An exposed β-strand poses a particular chemical problem: its backbone offers hydrogen bonds that almost any partner strand can satisfy, so a binder must also fit the mix of greasy and charged side chains around it. Here the strand belongs to the preprotein translocase subunit SecB from Bacteroidales, and the binder is a 68-residue miniprotein. All structures and changes in binding described below are computed, and none was measured in the lab.

Target sequence: MKQIPFRIVGLQVESFVLNDNQLREKKAVAVNTSYEFGVNATNHLVMVRIVYKYFQDEAELLQLALVSTFDVKQEDFDEMLIDNKFTLDPFLSQYLSTINVGAARGEIHARCEVAKSKLAEFILPPINLVEALPNPIEIEV

Starting binder: NEEEERLLEETEVAKVNVNYLLERVKGEEAYGGREYIQAKMLSPEAVELSEEEKLELKRIFVKAILSQ

Folding the sequences together gives this model.
């Protein structure tokens, strides 16, 4: 297993929305996650933005958009950039996303607790990122 | 601003969408009979972004870079 040195250099809540007055307590809560990746080759940055949406049927109950920024050691960054294509192998994309998910779990829970929302009872579980992000993420540069 | 424009040109993006269902599940004796929240993943899906969507996402990431 290759280890790629990186540092987390930013963690930013872009937005948080809570609409828990539409919560139906007897129904399942669905979660949609979207994974957005960015790279900046000049600064050797990999950025992961995950949008977490809690909903029931058509009612959106909660949304968090969380951006995490990672500084990757230049030598390892350059190995991922070949012929104007940057490739995040699945292990790296999963690992960086796991860091974002962990921060989001705490952020969502804390904000729901402060708001005294019953959504605090819906703890974001571990997400199976091997299943969620099984393929390399390829970004044309 | 020149730095911002440069970062927008240098920043590239991609998106994947994943859906989960969180359910309250009746407890099993092996876990003490407590209710718990179970996640069930629904199919992941790569998302094609329009040029407008790419630009918006690039702006979000550039803002994050400049916040360093």
């Amino acid at each position: 297993m290759k280890q790629i040195p990186f540092r987390i250099v930013g963690l930013q809540v872009e937005s948080f929305v809570l609409n828990d007055n539409q919560l139906r307590e007897k129904k399942a809560v669905a979660v949609n996650t979207s994974y957005e990746f960015g790279v900046n080759a000049t600064n050797h940055l990999v950025m992961v933005r995950i949008v977490y949406k809690y909903f029931q049927d058509e009612a959106e109950l909660l949304q968090l958009a969380l951006v995490s920024t990672f500084d990757v050691k230049q030598e390892d960054f350059d190995e991922m950039l070949i012929d104007n294509k940057f490739t995040l192998d699945p292990f790296l994309s999963q690992y960086l996303s796991t860091i974002n998910v962990g921060a989001a779990r705490g952020e969502i829970h804390a904000r729901c607790e402060v708001a005294k929302s019953k959504l605090a009872e819906f703890i974001l579980p571990p997400i199976n990122l091997v299943e969620a992000l099984p393929n390399p993420i390829e970004i044309e540069v | 601003n020149e730095e911002e424009e440069r970062l927008l040109e240098e920043t590239e993006v991609a998106k994947v969408n994943v859906n989960y269902l969180l359910e309250r599940v009746k407890g099993e004796e092996a876990y003490g009979g407590r209710e718990y929240i179970q996640a069930k993943m629904l199919s992941p899906e790569a998302v094609e972004l329009s040029e407008e969507e790419k630009l918006e996402l690039k702006r979000i990431f550039v803002k994050a870079i400049l916040s360093q």

The binder's first strand pairs with the target's backbone from V29 to V39. Its second strand lies against the target's stretch from F122 to A132, and its second helix covers the sheet around target M47 and R49. Each variant is built on the best design so far, which is replaced only when a variant improves on it.

The first variant is R24F. Binder R24, on the first strand, forms a salt bridge with target E121 and touches F122. Set against the starting design, its predicted binding is indistinguishable. The phenylalanine keeps the F122 contact without the salt bridge, which suggests that this charge pair is dispensable.

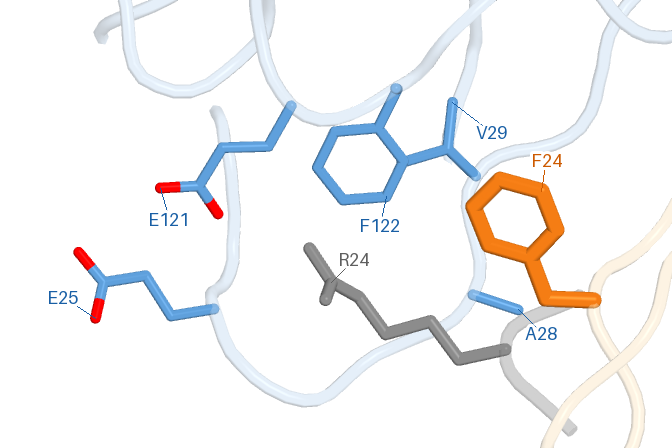
R24F near target E121 and F122, with the old side chain gray, the new one orange and target residues blue. Only one of the repeated predictions is pictured each time, with dashes for its possible hydrogen bonds; the text counts only contacts that most of the models share.

Q68L changes the binder's last residue, which only grazes target V9, G10 and T69. The substitution increases predicted affinity and is carried forward. Leucine settles against V9 and T69, probably because a nonpolar side chain covers their methyl groups better than an amide does.

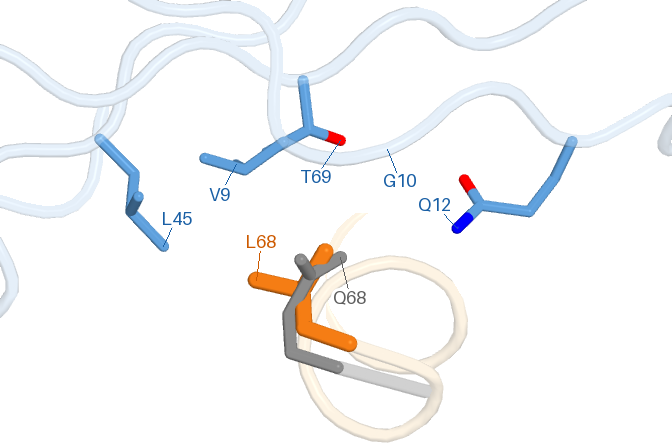
Q68L beside target V9, G10 and T69.

K15I+R24Q alters two first-strand residues, which form salt bridges with target E36 and E121, respectively. The modelled interaction is undermined. Isoleucine still touches E36 but cannot pair with its charge, and glutamine finds no lasting partner. Since R24F was tolerated, suspicion falls on position 15, although the two effects are not separated.

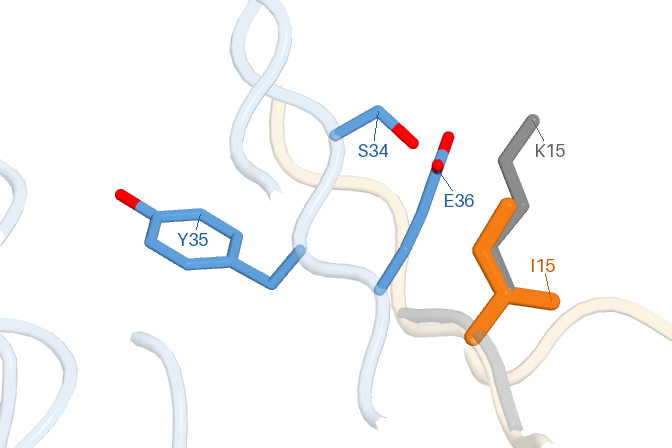
K15I beside target S34, Y35 and E36.

L68D puts an acid in place of the leucine resting on target V9 and T69. Compared with the best design so far, its predicted binding is inferior. Aspartate makes a hydrogen bond to target Q12, but this apparently cannot repay the lost nonpolar contact.

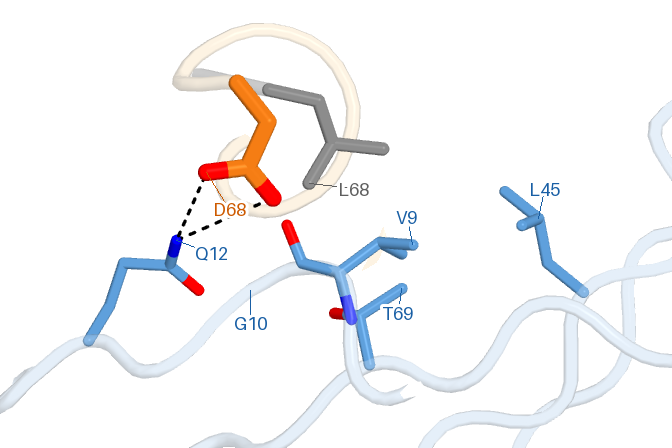
L68D among target V9, Q12 and T69.

E29D+L68R replaces the same leucine with a base and shortens a binder loop residue that has no stable target contact. Together they decrease predicted affinity. D29 stays unengaged, while arginine touches target V9 but not T69. The result fits a preference for a nonpolar residue at 68, though E29D may contribute.

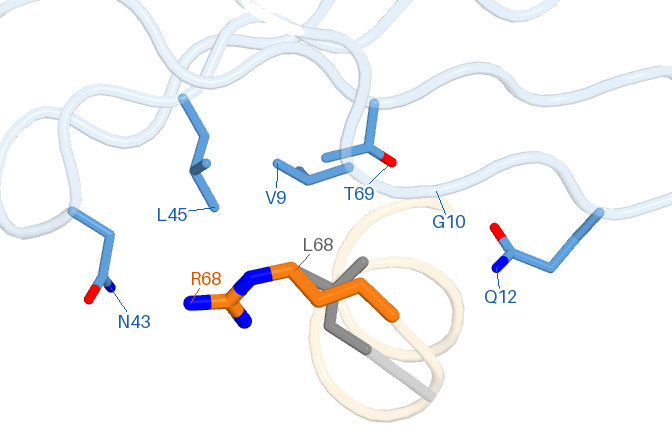
L68R near target V9 and T69.

M41L+F61Y edits the second strand, where M41 touches target E131 and A132, and the second helix, where F61 lies across target E36, F37, G38, M47, R49 and V67. The computed interaction is weakened. Leucine loses A132, and tyrosine hydrogen-bonds to the target backbone at E36, F37 and R49. Burying a hydroxyl may cost more than those bonds return, but either substitution could be responsible.

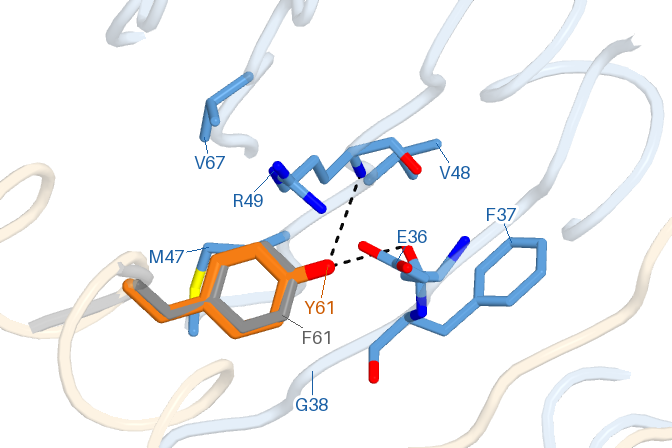
F61Y against target F37, G38, M47, R49 and V67.

P44R+A46E changes the second strand farther along. P44 only brushes target E131 and A132, and A46 has no persistent contact. Predicted binding is far superior to that of the best design so far, and both substitutions are kept. Arginine lies against target A132 and P134, while glutamate hydrogen-bonds to N135. The longer side chains seem to extend the interface onto this loop, though their individual shares are unknown.

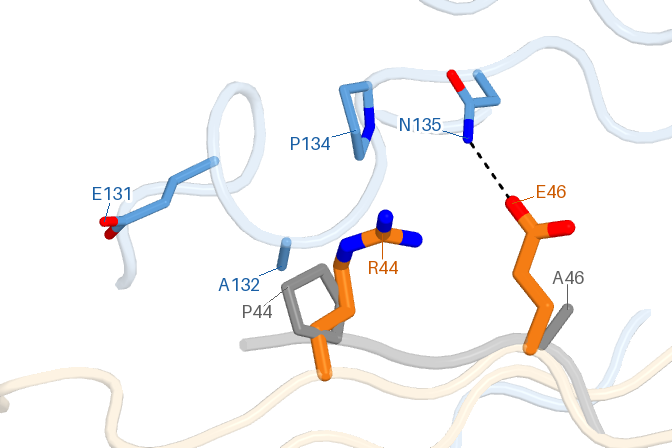
P44R and A46E beside target A132, P134 and N135.

E12N+L22F concerns two first-strand residues that pair with the target backbone. E12 also touches target I139, E140 and V141, and L22 touches V29, V31 and P125. The pair leaves predicted affinity about the same. Both keep their backbone bonds; asparagine loses I139, and phenylalanine trades side-chain contact with V29 for L124 and I127. The gains and losses may simply balance.

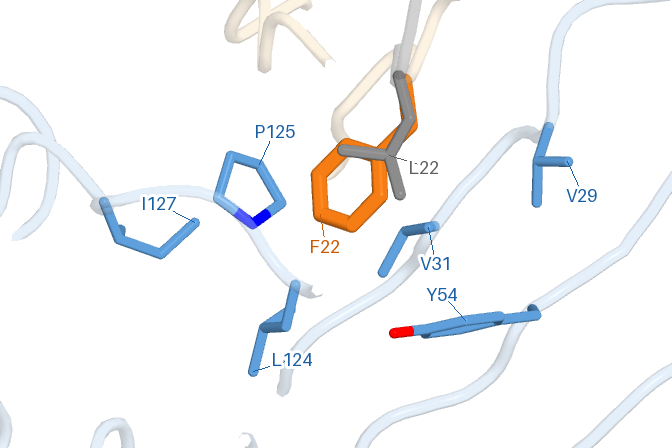
L22F among target V31, L124, P125 and I127.

L21F enlarges a first-strand residue that sits on target A28 and A30. The modelled interaction is severely undermined. The ring retains only A28, suggesting that it fits this shallow alanine surface poorly, although so small a change in contacts hardly explains so large a loss.

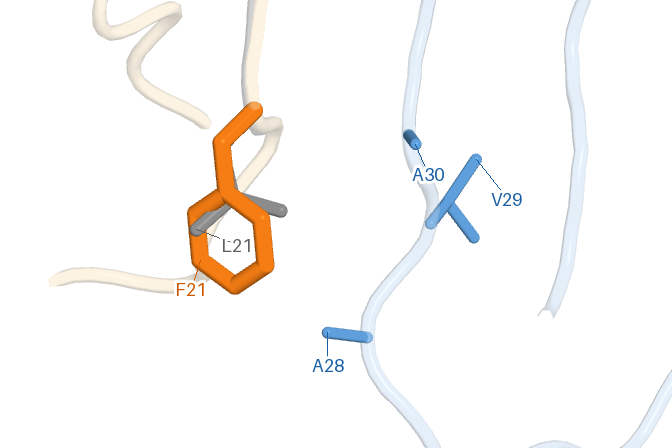
L21F over target A28, V29 and A30.

L7S+A14G shrinks L7, a first-helix residue skimming target N40 and N43, and A14, which pairs with the backbone of target F37 and touches I139. This variant's predicted binding is far inferior. Serine barely reaches N40, and glycine keeps the backbone pairing but loses I139. Glycine may also loosen the strand, though L7S could share the blame.

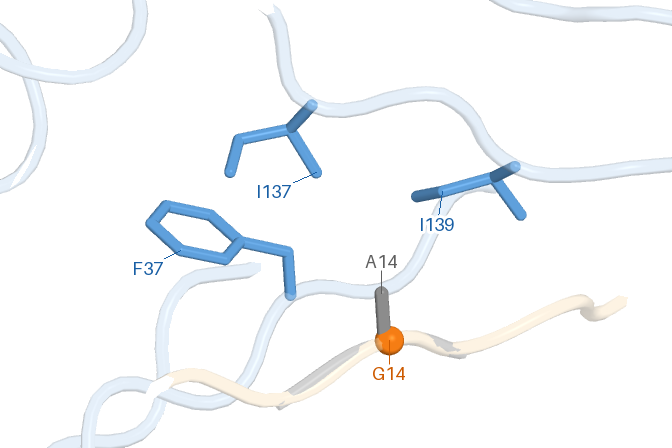
A14G near target F37, I137 and I139.

F61I removes the aromatic ring that spans the target's sheet from E36 to V67. The change lowers predicted affinity. Isoleucine reaches only target M47, so hydrophobicity alone appears insufficient. A broad, flat ring probably suits the space left open above target G38, which has no side chain.

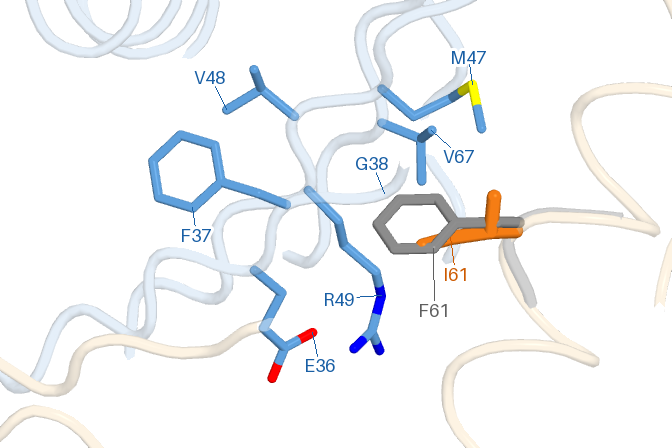
F61I facing target G38, M47, R49 and V67.

L57K introduces a charge where the second helix leans on target E36. The computed interaction is greatly weakened. Lysine forms a salt bridge with E36, but it also sits near the like charge of target R49, and binder K15 loses its own bridge to E36. The new pair thus seems to displace an existing one while adding repulsion.

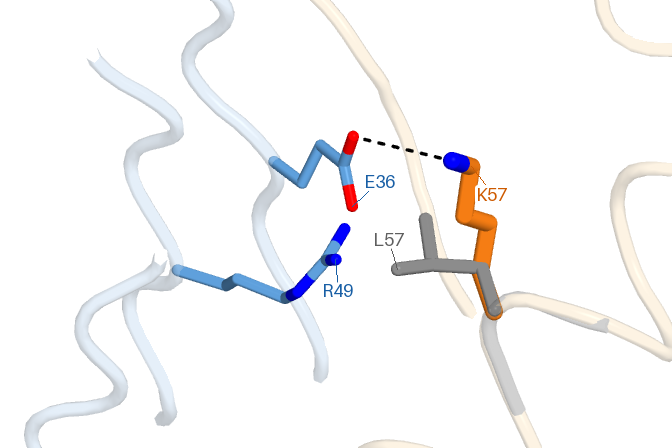
L57K near target E36 and R49.

L22I+F61Y combines a change at the leucine touching target V29, V31 and P125 with tyrosine at the helix's aromatic position. Against the best design so far, predicted binding is much poorer. Isoleucine loses the backbone pairing with V29, neighboring binder L21 leaves target A28, and tyrosine again bonds to the target backbone. Both tyrosine variants fare badly, but neither tests it alone, and the disturbed strand may account for the larger drop here.

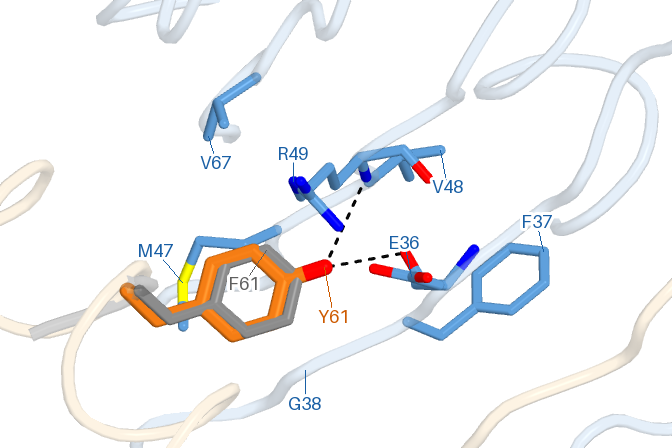
F61Y beside target E36, G38, M47 and R49.

E12L makes a nonpolar residue of the glutamate lying by the target's C-terminal end. It does not appreciably alter predicted affinity. Leucine touches target V39, I139 and V141 and preserves the backbone pairing with V39. As with asparagine earlier, the backbone seems to matter more here than the side chain.

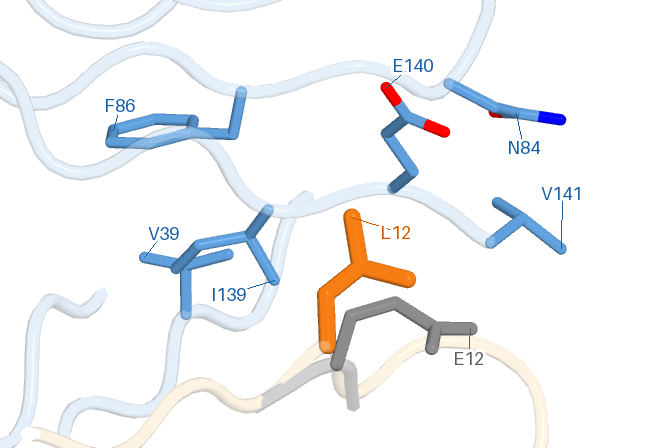
E12L among target V39, I139 and V141.

A14Q lengthens the alanine that touches target I139. The modelled interaction is undermined. Glutamine keeps the pairing with target F37 and reaches I137 as well as I139, but this likely presses a polar amide against greasy side chains. More contact is not necessarily better contact.

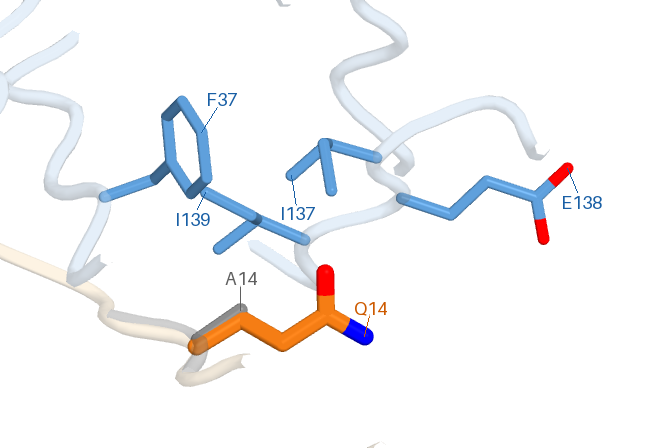
A14Q next to target F37, I137 and I139.

I37A+M41I changes two second-strand residues, the first touching target F122 and P125 and the second touching E131. Predicted binding is indistinguishable from that of the best design so far. Alanine gives up P125 while isoleucine adds A132, so the effects may cancel or both be small. Binder R24 also loses its salt bridge, again without evident cost.

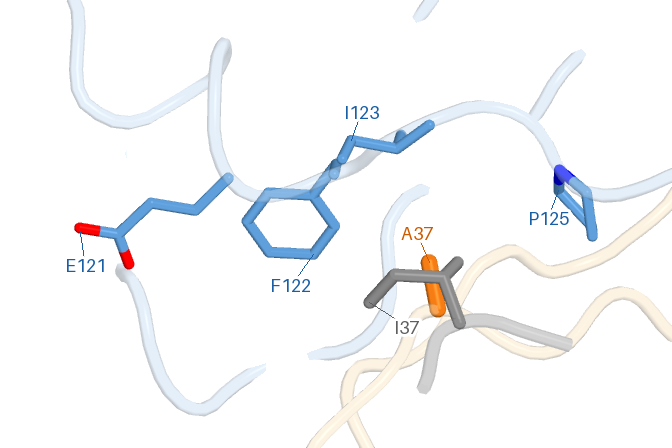
I37A near target F122 and P125.

E10K reverses a charge at the end of the first helix, where glutamate hydrogen-bonds to target T42. The substitution raises predicted affinity and is carried forward. K10 makes a backbone-to-backbone hydrogen bond with target A41, and binder L7 gains a backbone bond to target N40. Lysine has no salt bridge of its own, so the benefit may come from a better-seated backbone or from reduced negative charge near an acidic target.

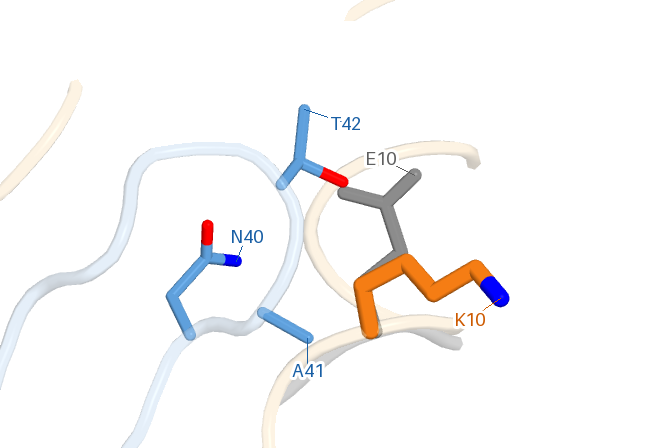
E10K beside target N40, A41 and T42.

L57F puts a ring in place of the leucine on target E36. The computed interaction is sharply weakened. Phenylalanine still touches E36, but the salt bridge from binder K15 disappears, just as it did with L57K. Leucine probably suits this spot because it covers E36 without disrupting that pair.

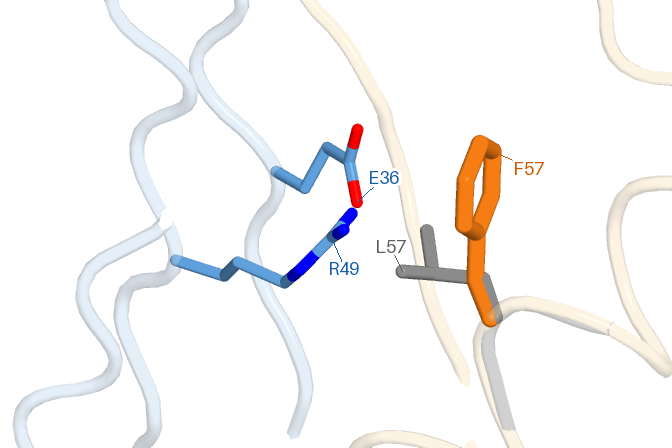
L57F near target E36 and R49.

M41Q+A64T alters the methionine on target E131 and A132 and a second-helix alanine whose backbone bonds to target Q12. Predicted binding is comparable to that of the best design so far, so neither is kept. Glutamine adds hydrogen bonds to the backbone of E131 and A132. Threonine loses the Q12 bond and touches target V67, which binder F61 no longer reaches. These exchanges appear to yield no net gain.

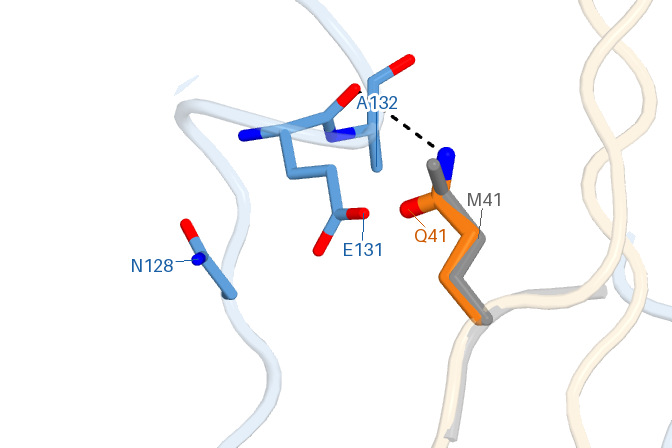
M41Q beside target N128, E131 and A132.

The best design overall carries E10K+P44R+A46E+Q68L. It is predicted to bind far better than the starting design, and its interface is modelled with confidence.

Final binder: NEEEERLLEKTEVAKVNVNYLLERVKGEEAYGGREYIQAKMLSREEVELSEEEKLELKRIFVKAILSL

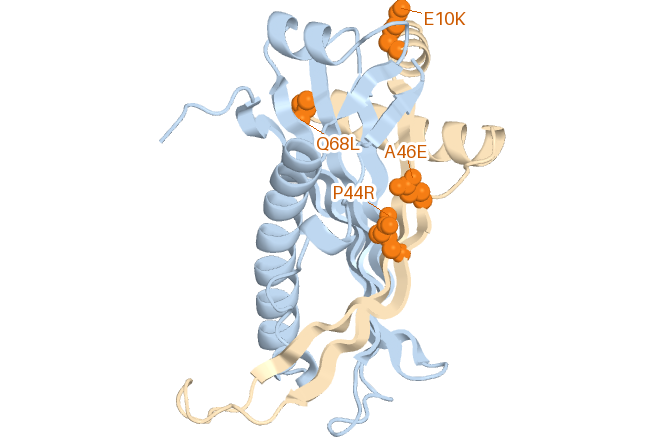
The final complex, with the target pale blue, the binder pale orange and the side chains that differ from the start shown as orange spheres.

For this target, the predictions favor a binder strand that stays paired from position 12 to 22, with small, nonpolar A14 against target I139 and L21 on target A28 and A30. They favor the flat ring of F61 over target G38 and M47, and K15 paired with target E36, with L57 alongside. At the margins, they favor leucine at 68 on target V9 and T69, lysine at 10, and long side chains in the form of R44 and E46 together, reaching target P134 and N135. Binder positions 12, 24 and 41 appear more forgiving.

The changes to avoid, by the same predictions, are a charge at 68, a ring at 21, lysine or phenylalanine at 57, glutamine at 14 and loss of the ring at 61. Glycine at 14 and tyrosine at 61 are also suspect, though neither was tried alone. A new hydrogen bond or salt bridge is not expected to help when it displaces an interaction that already fits.